Researcher: The target is a DUF551 domain-containing protein from Pseudomonadota. Its site spans strands, helices and loops, and our starting design is a 63-residue minibinder.

Target: MSEQAYRAAVDAAVARWRLDRRGEPLTCLAFDGALPGRCHENAAAYVTKHGGEVVRGFLVMHPDGWPEVWVMPHSVVRTETGLVDVTLPADQLRWLGFYPLLDAIDGFEKLAQRFTRESRPIAL

Starting binder: PEYIELKTENSSYSLYRDPKKDELITRRSIRKDGKNSEIIQIKKNGRWSLIKKTEEGTETFYF

Modelled complex:
């Protein structure tokens, strides 16, 4: 059941990417104590220290000329000024689209750890 | 550990998995317009990273 919801959420993120490749506006925010590869923990730690809300979703990457998109589960922070990422550097973030979950998924972080590698064919 | 490899004329895919070490490595390569590119996804120690290799260089993402 939860795995079906997770996979449906991945498919929904890809569908949204097809309509708007930019995704939600997302800016880079430096956070002392952030660790590379720890987006879920980094977002939670930021919220604990500074407030805001953890927002879960997916980053979608389409490398030029590839027949597939790559979907990575990701967590960011909603602040008073918008969504910020506290994990990836700005030069990497600019090429990725972020798509928040449309519906909450219980155990998202655990599911994401299990199924973080997703690729989906695109019509080319 | 498990190893799978699939090749076509212009692409390849391989998977290495070792459940005892909680390791998973996939490699996807394509050749298009005379250029090679490759994506490697790595899971180690419960964390994922992605390496993108193109003619312009190599870039690693730590999610």

Modeller: All structures and binding outcomes here are computed predictions, not measurements. Each candidate is compared with the template, the best design so far, and its mutations carry forward only if it ranks higher.

Researcher: What does L50D do in the binder's fifth strand?

Modeller: It ranks far lower. The leucine rests against target M61, whereas the aspartate variant cannot be placed reliably on the target. Putting a charge against a hydrophobic surface is the likely cost.

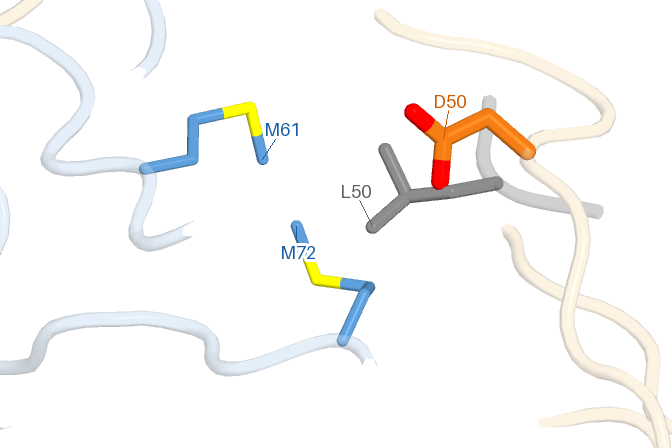
L50D overlaid on the earlier pose, with the old side chain gray, the new one orange, and target M61 and M72 blue. Only one of the repeated predictions is pictured each time, with dashes for its possible hydrogen bonds; the discussion ignores those that don't recur across predictions.

Researcher: And Y13F/K52Y, in strands two and five?

Modeller: That candidate ranks higher and becomes the template. Lysine 52 only grazes target P63, while tyrosine lies against both P63 and W95, plausibly because its ring suits those nonpolar surfaces. Position 13 makes no lasting contact either way, though the credit cannot be divided.

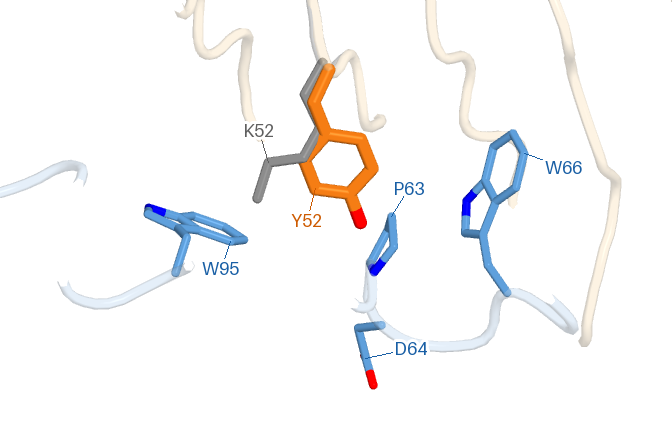
K52Y beside target P63, D64, W66 and W95.

Researcher: How about R28L/I39L, in strands three and four?

Modeller: It underperforms badly in silico. In the template, both positions touch target W66 and W70, with the arginine also pairing with target E68 and the isoleucine reaching P63. The variant has no dependable placement, so lost charge and altered branching both remain suspects.

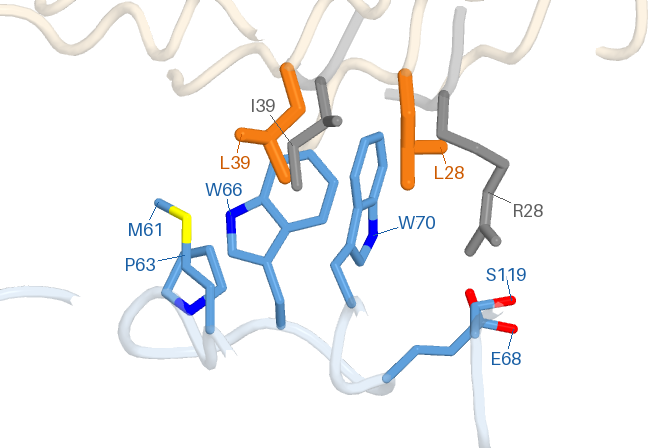
R28L/I39L with target P63, W66, E68 and W70.

Researcher: What comes of L50F/T60D?

Modeller: A much weaker binder is expected. Phenylalanine keeps target M61 and reaches W70, and position 60, in strand six, retains its backbone hydrogen bond to target Q92. However, binder I39 loses target P63, and binder Q41 loses W70 and a hydrogen bond to the target's R117 backbone. The ring may crowd its neighbours, but the aspartate could contribute too.

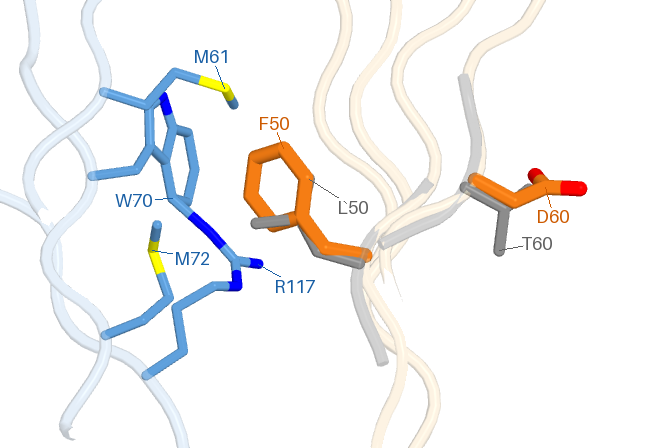
L50F/T60D with target M61, W70, M72 and R117.

Researcher: Where does N45V/F61L land?

Modeller: Lower than the template. Loop position 45 stays off the target. In strand six, leucine 61 keeps target Q92 and W95 but loses M61, suggesting that it fills the space less well. Binder Q41 and W48 also lose contacts with target R117.

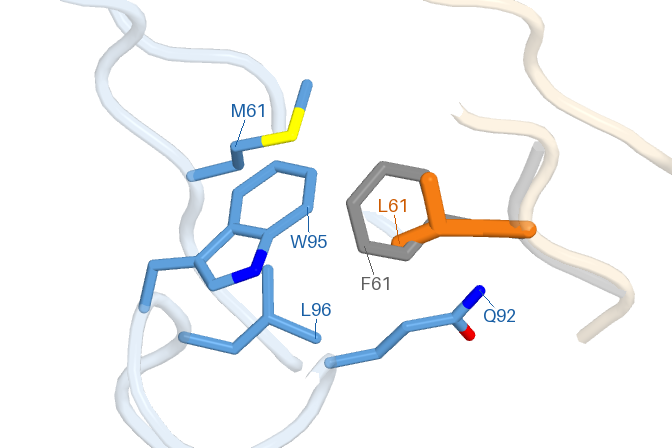
F61L among target M61, Q92, W95 and L96.

Researcher: And Y62R, next along that strand?

Modeller: It ranks lower. Either residue touches target P36 and forms a backbone hydrogen bond with G37, although binder Q41 loses its bond to the target's R117 backbone. Perhaps a ring suits the proline better; the local contacts don't settle it.

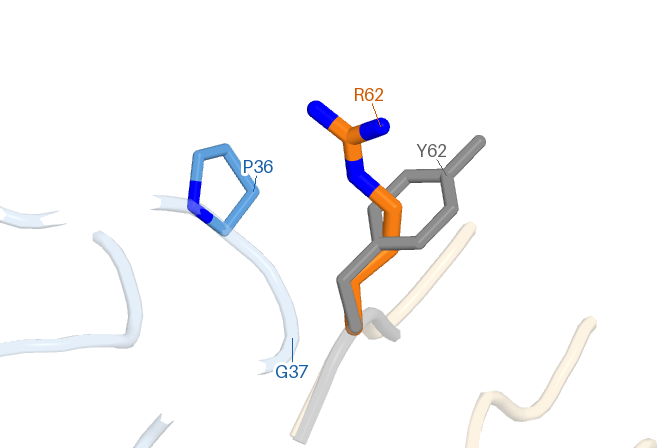
Y62R beside target P36 and G37.

Researcher: What happens with R28W/S37L?

Modeller: This candidate ranks far lower, with no trustworthy bound arrangement. It gives up the arginine's salt bridge to target E68 and the hydrogen bond from the strand-four serine to target W66. Either loss, or the added bulk, could be responsible.

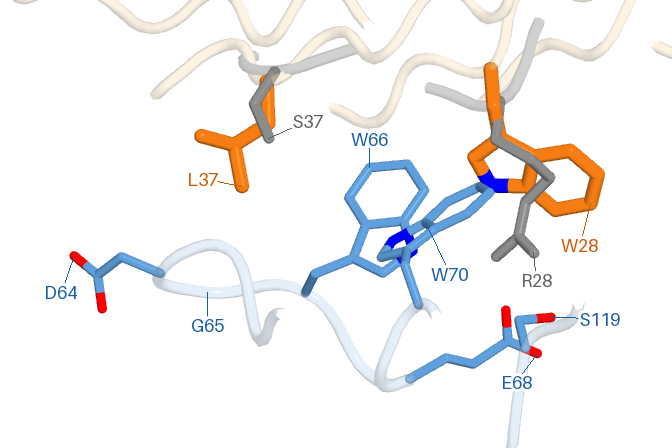
R28W/S37L near target W66, E68 and W70.

Researcher: How does K21E/R28G fare?

Modeller: It outperforms the template in silico and replaces it. Loop position 21 has no persistent contact before or after. Glycine loses the bridge to target E68 and scarcely reaches W66 and W70. Meanwhile, binder T26 gains target W70, binder L50 gains M72, and binder Q41 bonds to the target's V71 backbone, as Q41 and W48 leave target R117. That resettling or the changed charge might explain the gain.

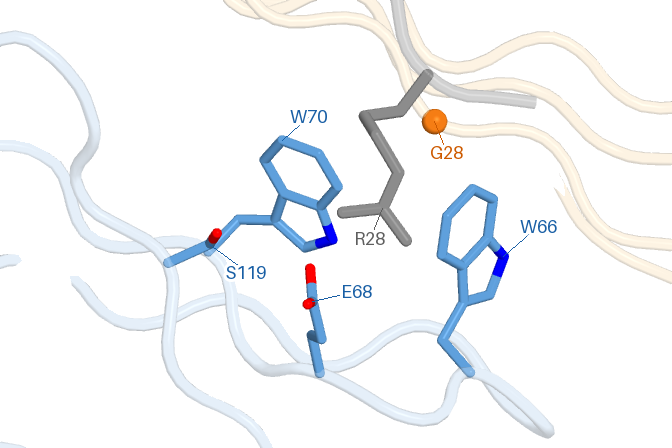
R28G with target W66, E68, W70 and S119.

Researcher: What about L6E, in the first strand?

Modeller: It is expected to be a stronger binder, so it carries forward. The leucine has no regular partner, whereas glutamate forms a salt bridge with target R120, the probable source of the improvement.

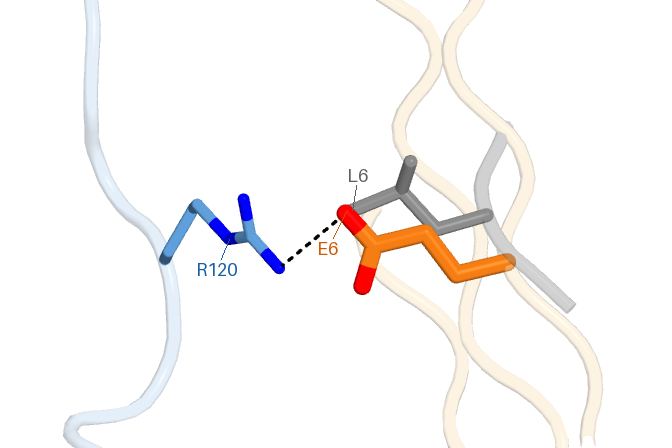
L6E with target R120.

Researcher: And E23L, in strand three?

Modeller: The ranking is essentially unchanged, so the template stays. Neither side chain engages the target consistently.

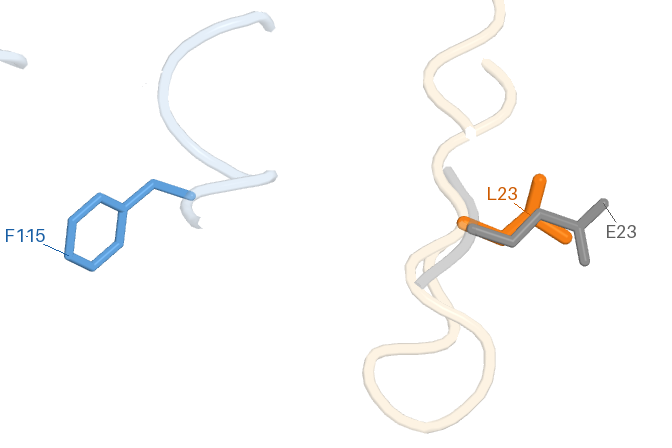
E23L with target F115.

Researcher: How does I30Y/Y52I compare?

Modeller: It ranks far lower. In strand three, tyrosine 30 keeps target W66 and P67 and adds a hydrogen bond to the G65 backbone. Isoleucine 52 keeps target M61 but loses P63 and W95, and binder F61 also loses W95. I suspect the missing ring at 52, though neither mutation is isolated.

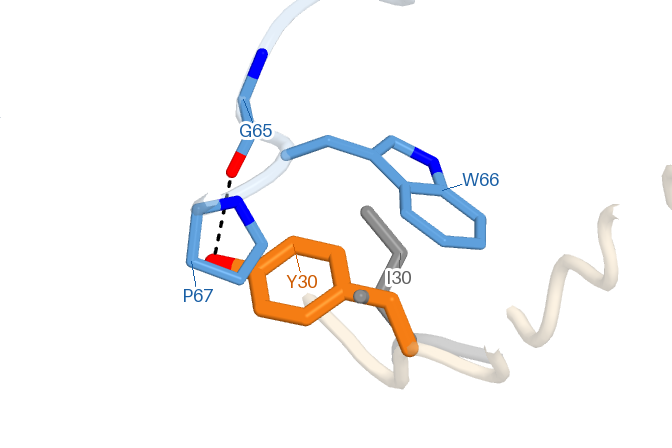
I30Y beside target G65, W66 and P67.

Researcher: What is the prediction for S37I/W48Y?

Modeller: A much weaker binder is expected. Isoleucine trades the serine's hydrogen bond to target W66 for nonpolar contact. In strand five, tryptophan 48 lies against target M72 and P73 and bonds to the A112 backbone; tyrosine keeps M72 but otherwise meets T116 and hydrogen-bonds to R117. Binder Q41 loses its bond to target V71, and binder Y52 loses M61, so the disturbance seems to spread.

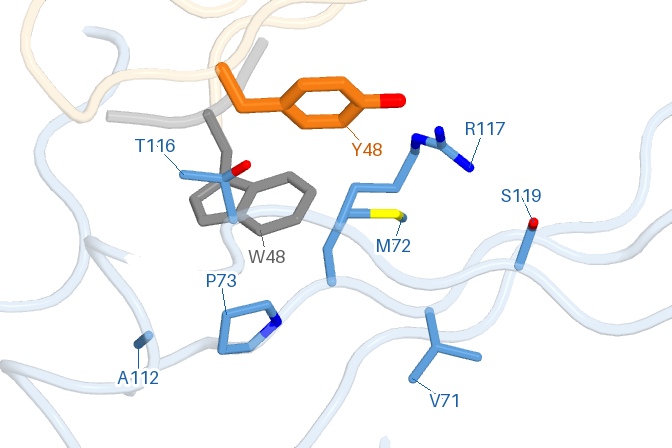
W48Y among target M72, P73, A112, T116 and R117.

Researcher: And R27H, in strand three?

Modeller: It ranks about level and is not kept. Both arginine and histidine merely brush target W70, so there is probably little to gain or lose.

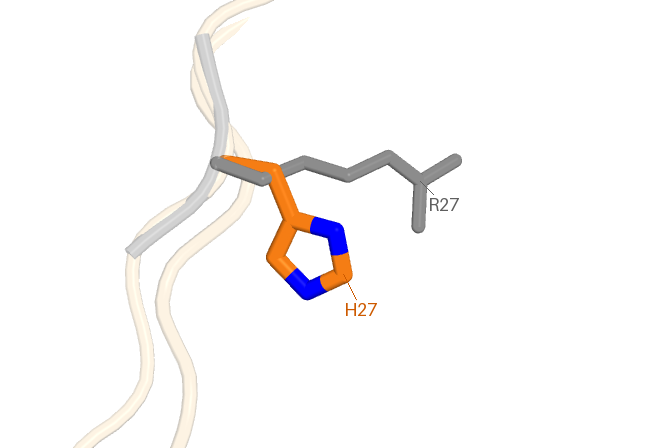
R27H, with no target residue near enough to draw.

Researcher: What does F13D do?

Modeller: It underperforms by a wide margin in silico. In the current template, this phenylalanine leans on target R120 and P121. Aspartate holds neither, and binder E59 loses contact with target Q92. Despite the nearby arginine, this spot appears to prefer a ring to a short acid.

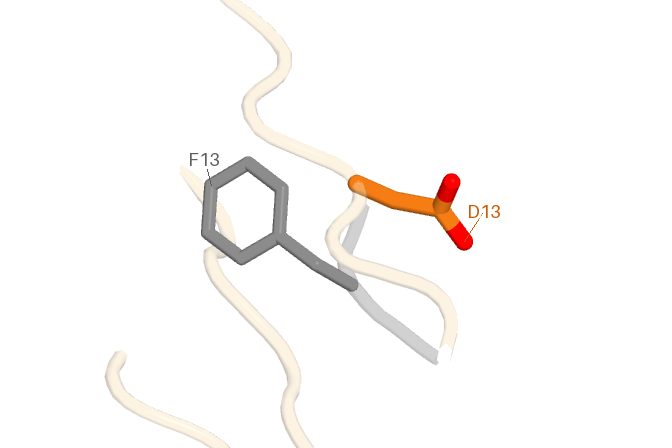
F13D, with the old binder overlaid on the new pose and no target residue near enough to draw.

Researcher: How about P19L, in a loop?

Modeller: It roughly ties with the template, which stays. Neither proline nor leucine finds a stable partner on the target.

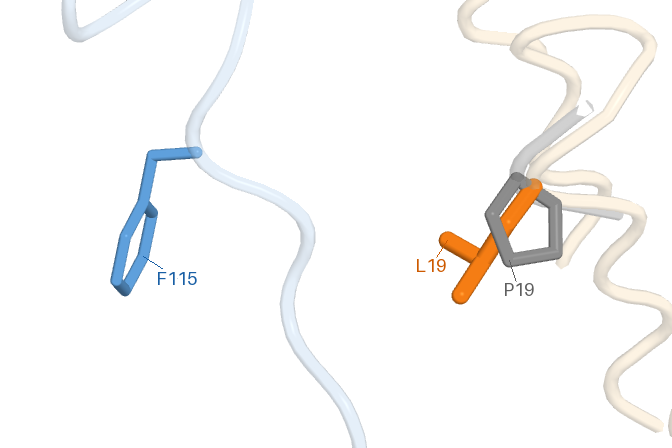
P19L with target F115.

Researcher: And R47N, in strand five?

Modeller: That ranks lower. The arginine lies against target R38, despite their like charges, and forms a salt bridge with E41. Asparagine only skims target G37 and R38. Losing the bridge and that reach apparently outweighs both the eased repulsion and a new hydrogen bond from binder K43 to the target's A112 backbone.

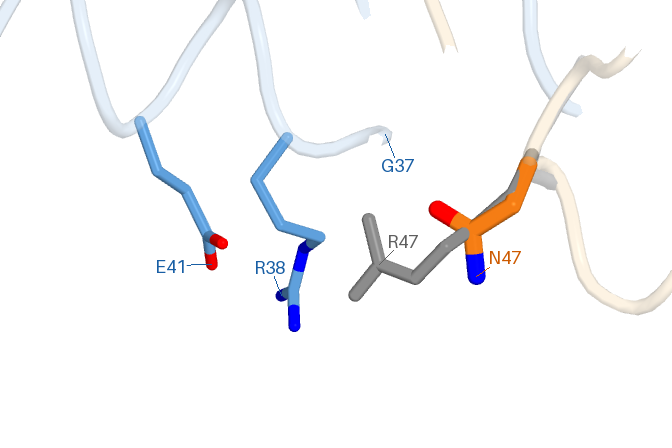
R47N near target G37, R38 and E41.

Researcher: What happens with G28R?

Modeller: It ranks higher and becomes the template. Where glycine offers almost nothing, arginine lies along target W66 and W70 and restores the salt bridge to E68. This suggests that K21E/R28G gained through K21E rather than through glycine, although the background now includes L6E as well.

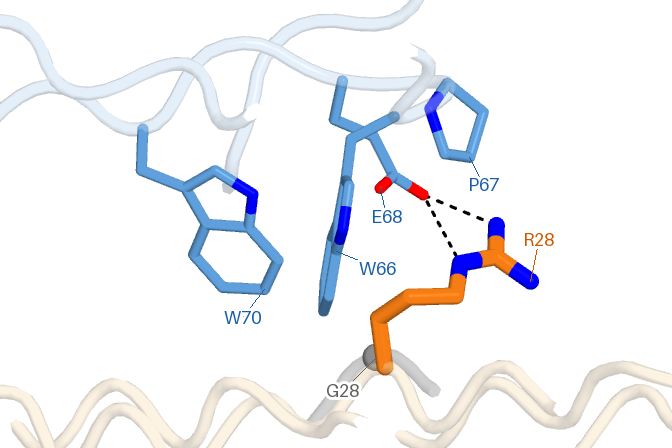
G28R with target W66, P67, E68 and W70.

Researcher: What about W48D?

Modeller: Far weaker binding is expected. Here the tryptophan covers target M72, P73 and S119, while aspartate hardly reaches M72. Binder Q41, L50 and F63 lose target V71, M72 and H74 respectively, and new hydrogen bonds to target Q113 and W66 do not compensate. The large ring probably seats this whole region.

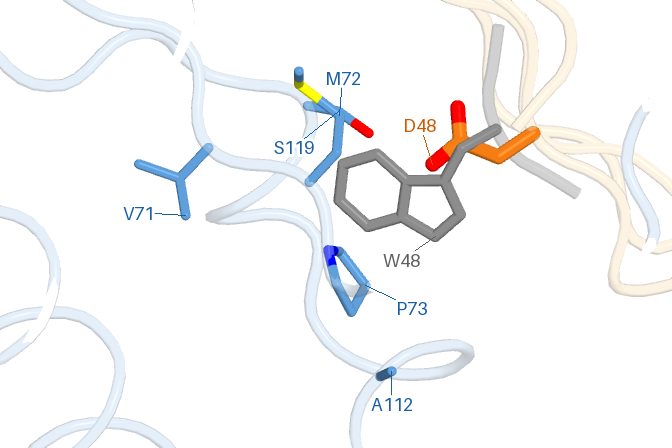
W48D among target V71, M72, P73, A112 and S119.

Researcher: And L24W/E38R, in strands three and four?

Modeller: The pair underperforms in silico. Leucine 24 fits against target T116 and S119, while tryptophan meets R117 instead. Position 38 only grazes target W66 either way. A poorer fit at 24 is plausible, but so is an effect of the charge reversal.

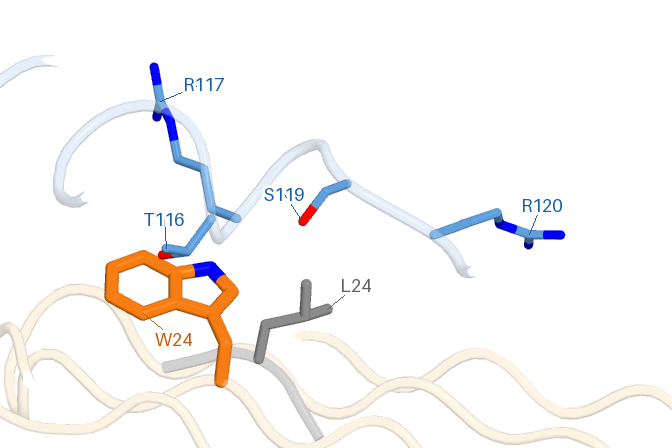
L24W near target T116, R117, S119 and R120.

Researcher: Which design is best overall?

Modeller: The one carrying L6E/Y13F/K21E/K52Y, with arginine back at 28. It ranks far higher than the start, and its interface is predicted with confidence.

Final binder: PEYIEEKTENSSFSLYRDPKEDELITRRSIRKDGKNSEIIQIKKNGRWSLIYKTEEGTETFYF

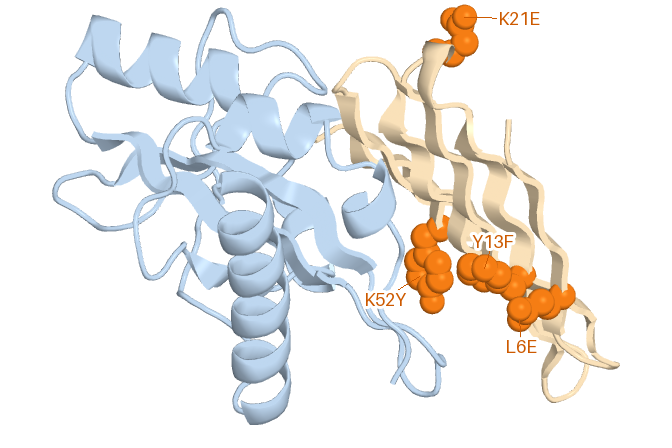
The final complex, with the target pale blue, the binder pale orange, and side chains that differ from the start as orange spheres.

Researcher: So what does this target want from a binder?

Modeller: The predictions favor a hydrophobic, largely aromatic centre: tryptophan at binder 48 against target M72 and P73, leucine at 50 against M61 and M72, and phenylalanine at 13 against P121. Rings at binder 52 and 61 seem to suit target M61 and W95, though that evidence comes from paired mutations. Binder Y62 and F63 add backbone hydrogen bonds to target G37 and C39, with tyrosine preferred over arginine at 62.

Around that centre, they favor arginines at binder 28 and 47, facing target E68 and E41. Glutamate is preferred at binder 6, although its bridge to target R120 does not persist in the final model. The substitutions at binder 19, 23 and 27 matter little. Avoid aspartate at 13, 48 or 50, and be wary of changing side-chain size in the centre, where one new contact can come at the expense of its neighbours.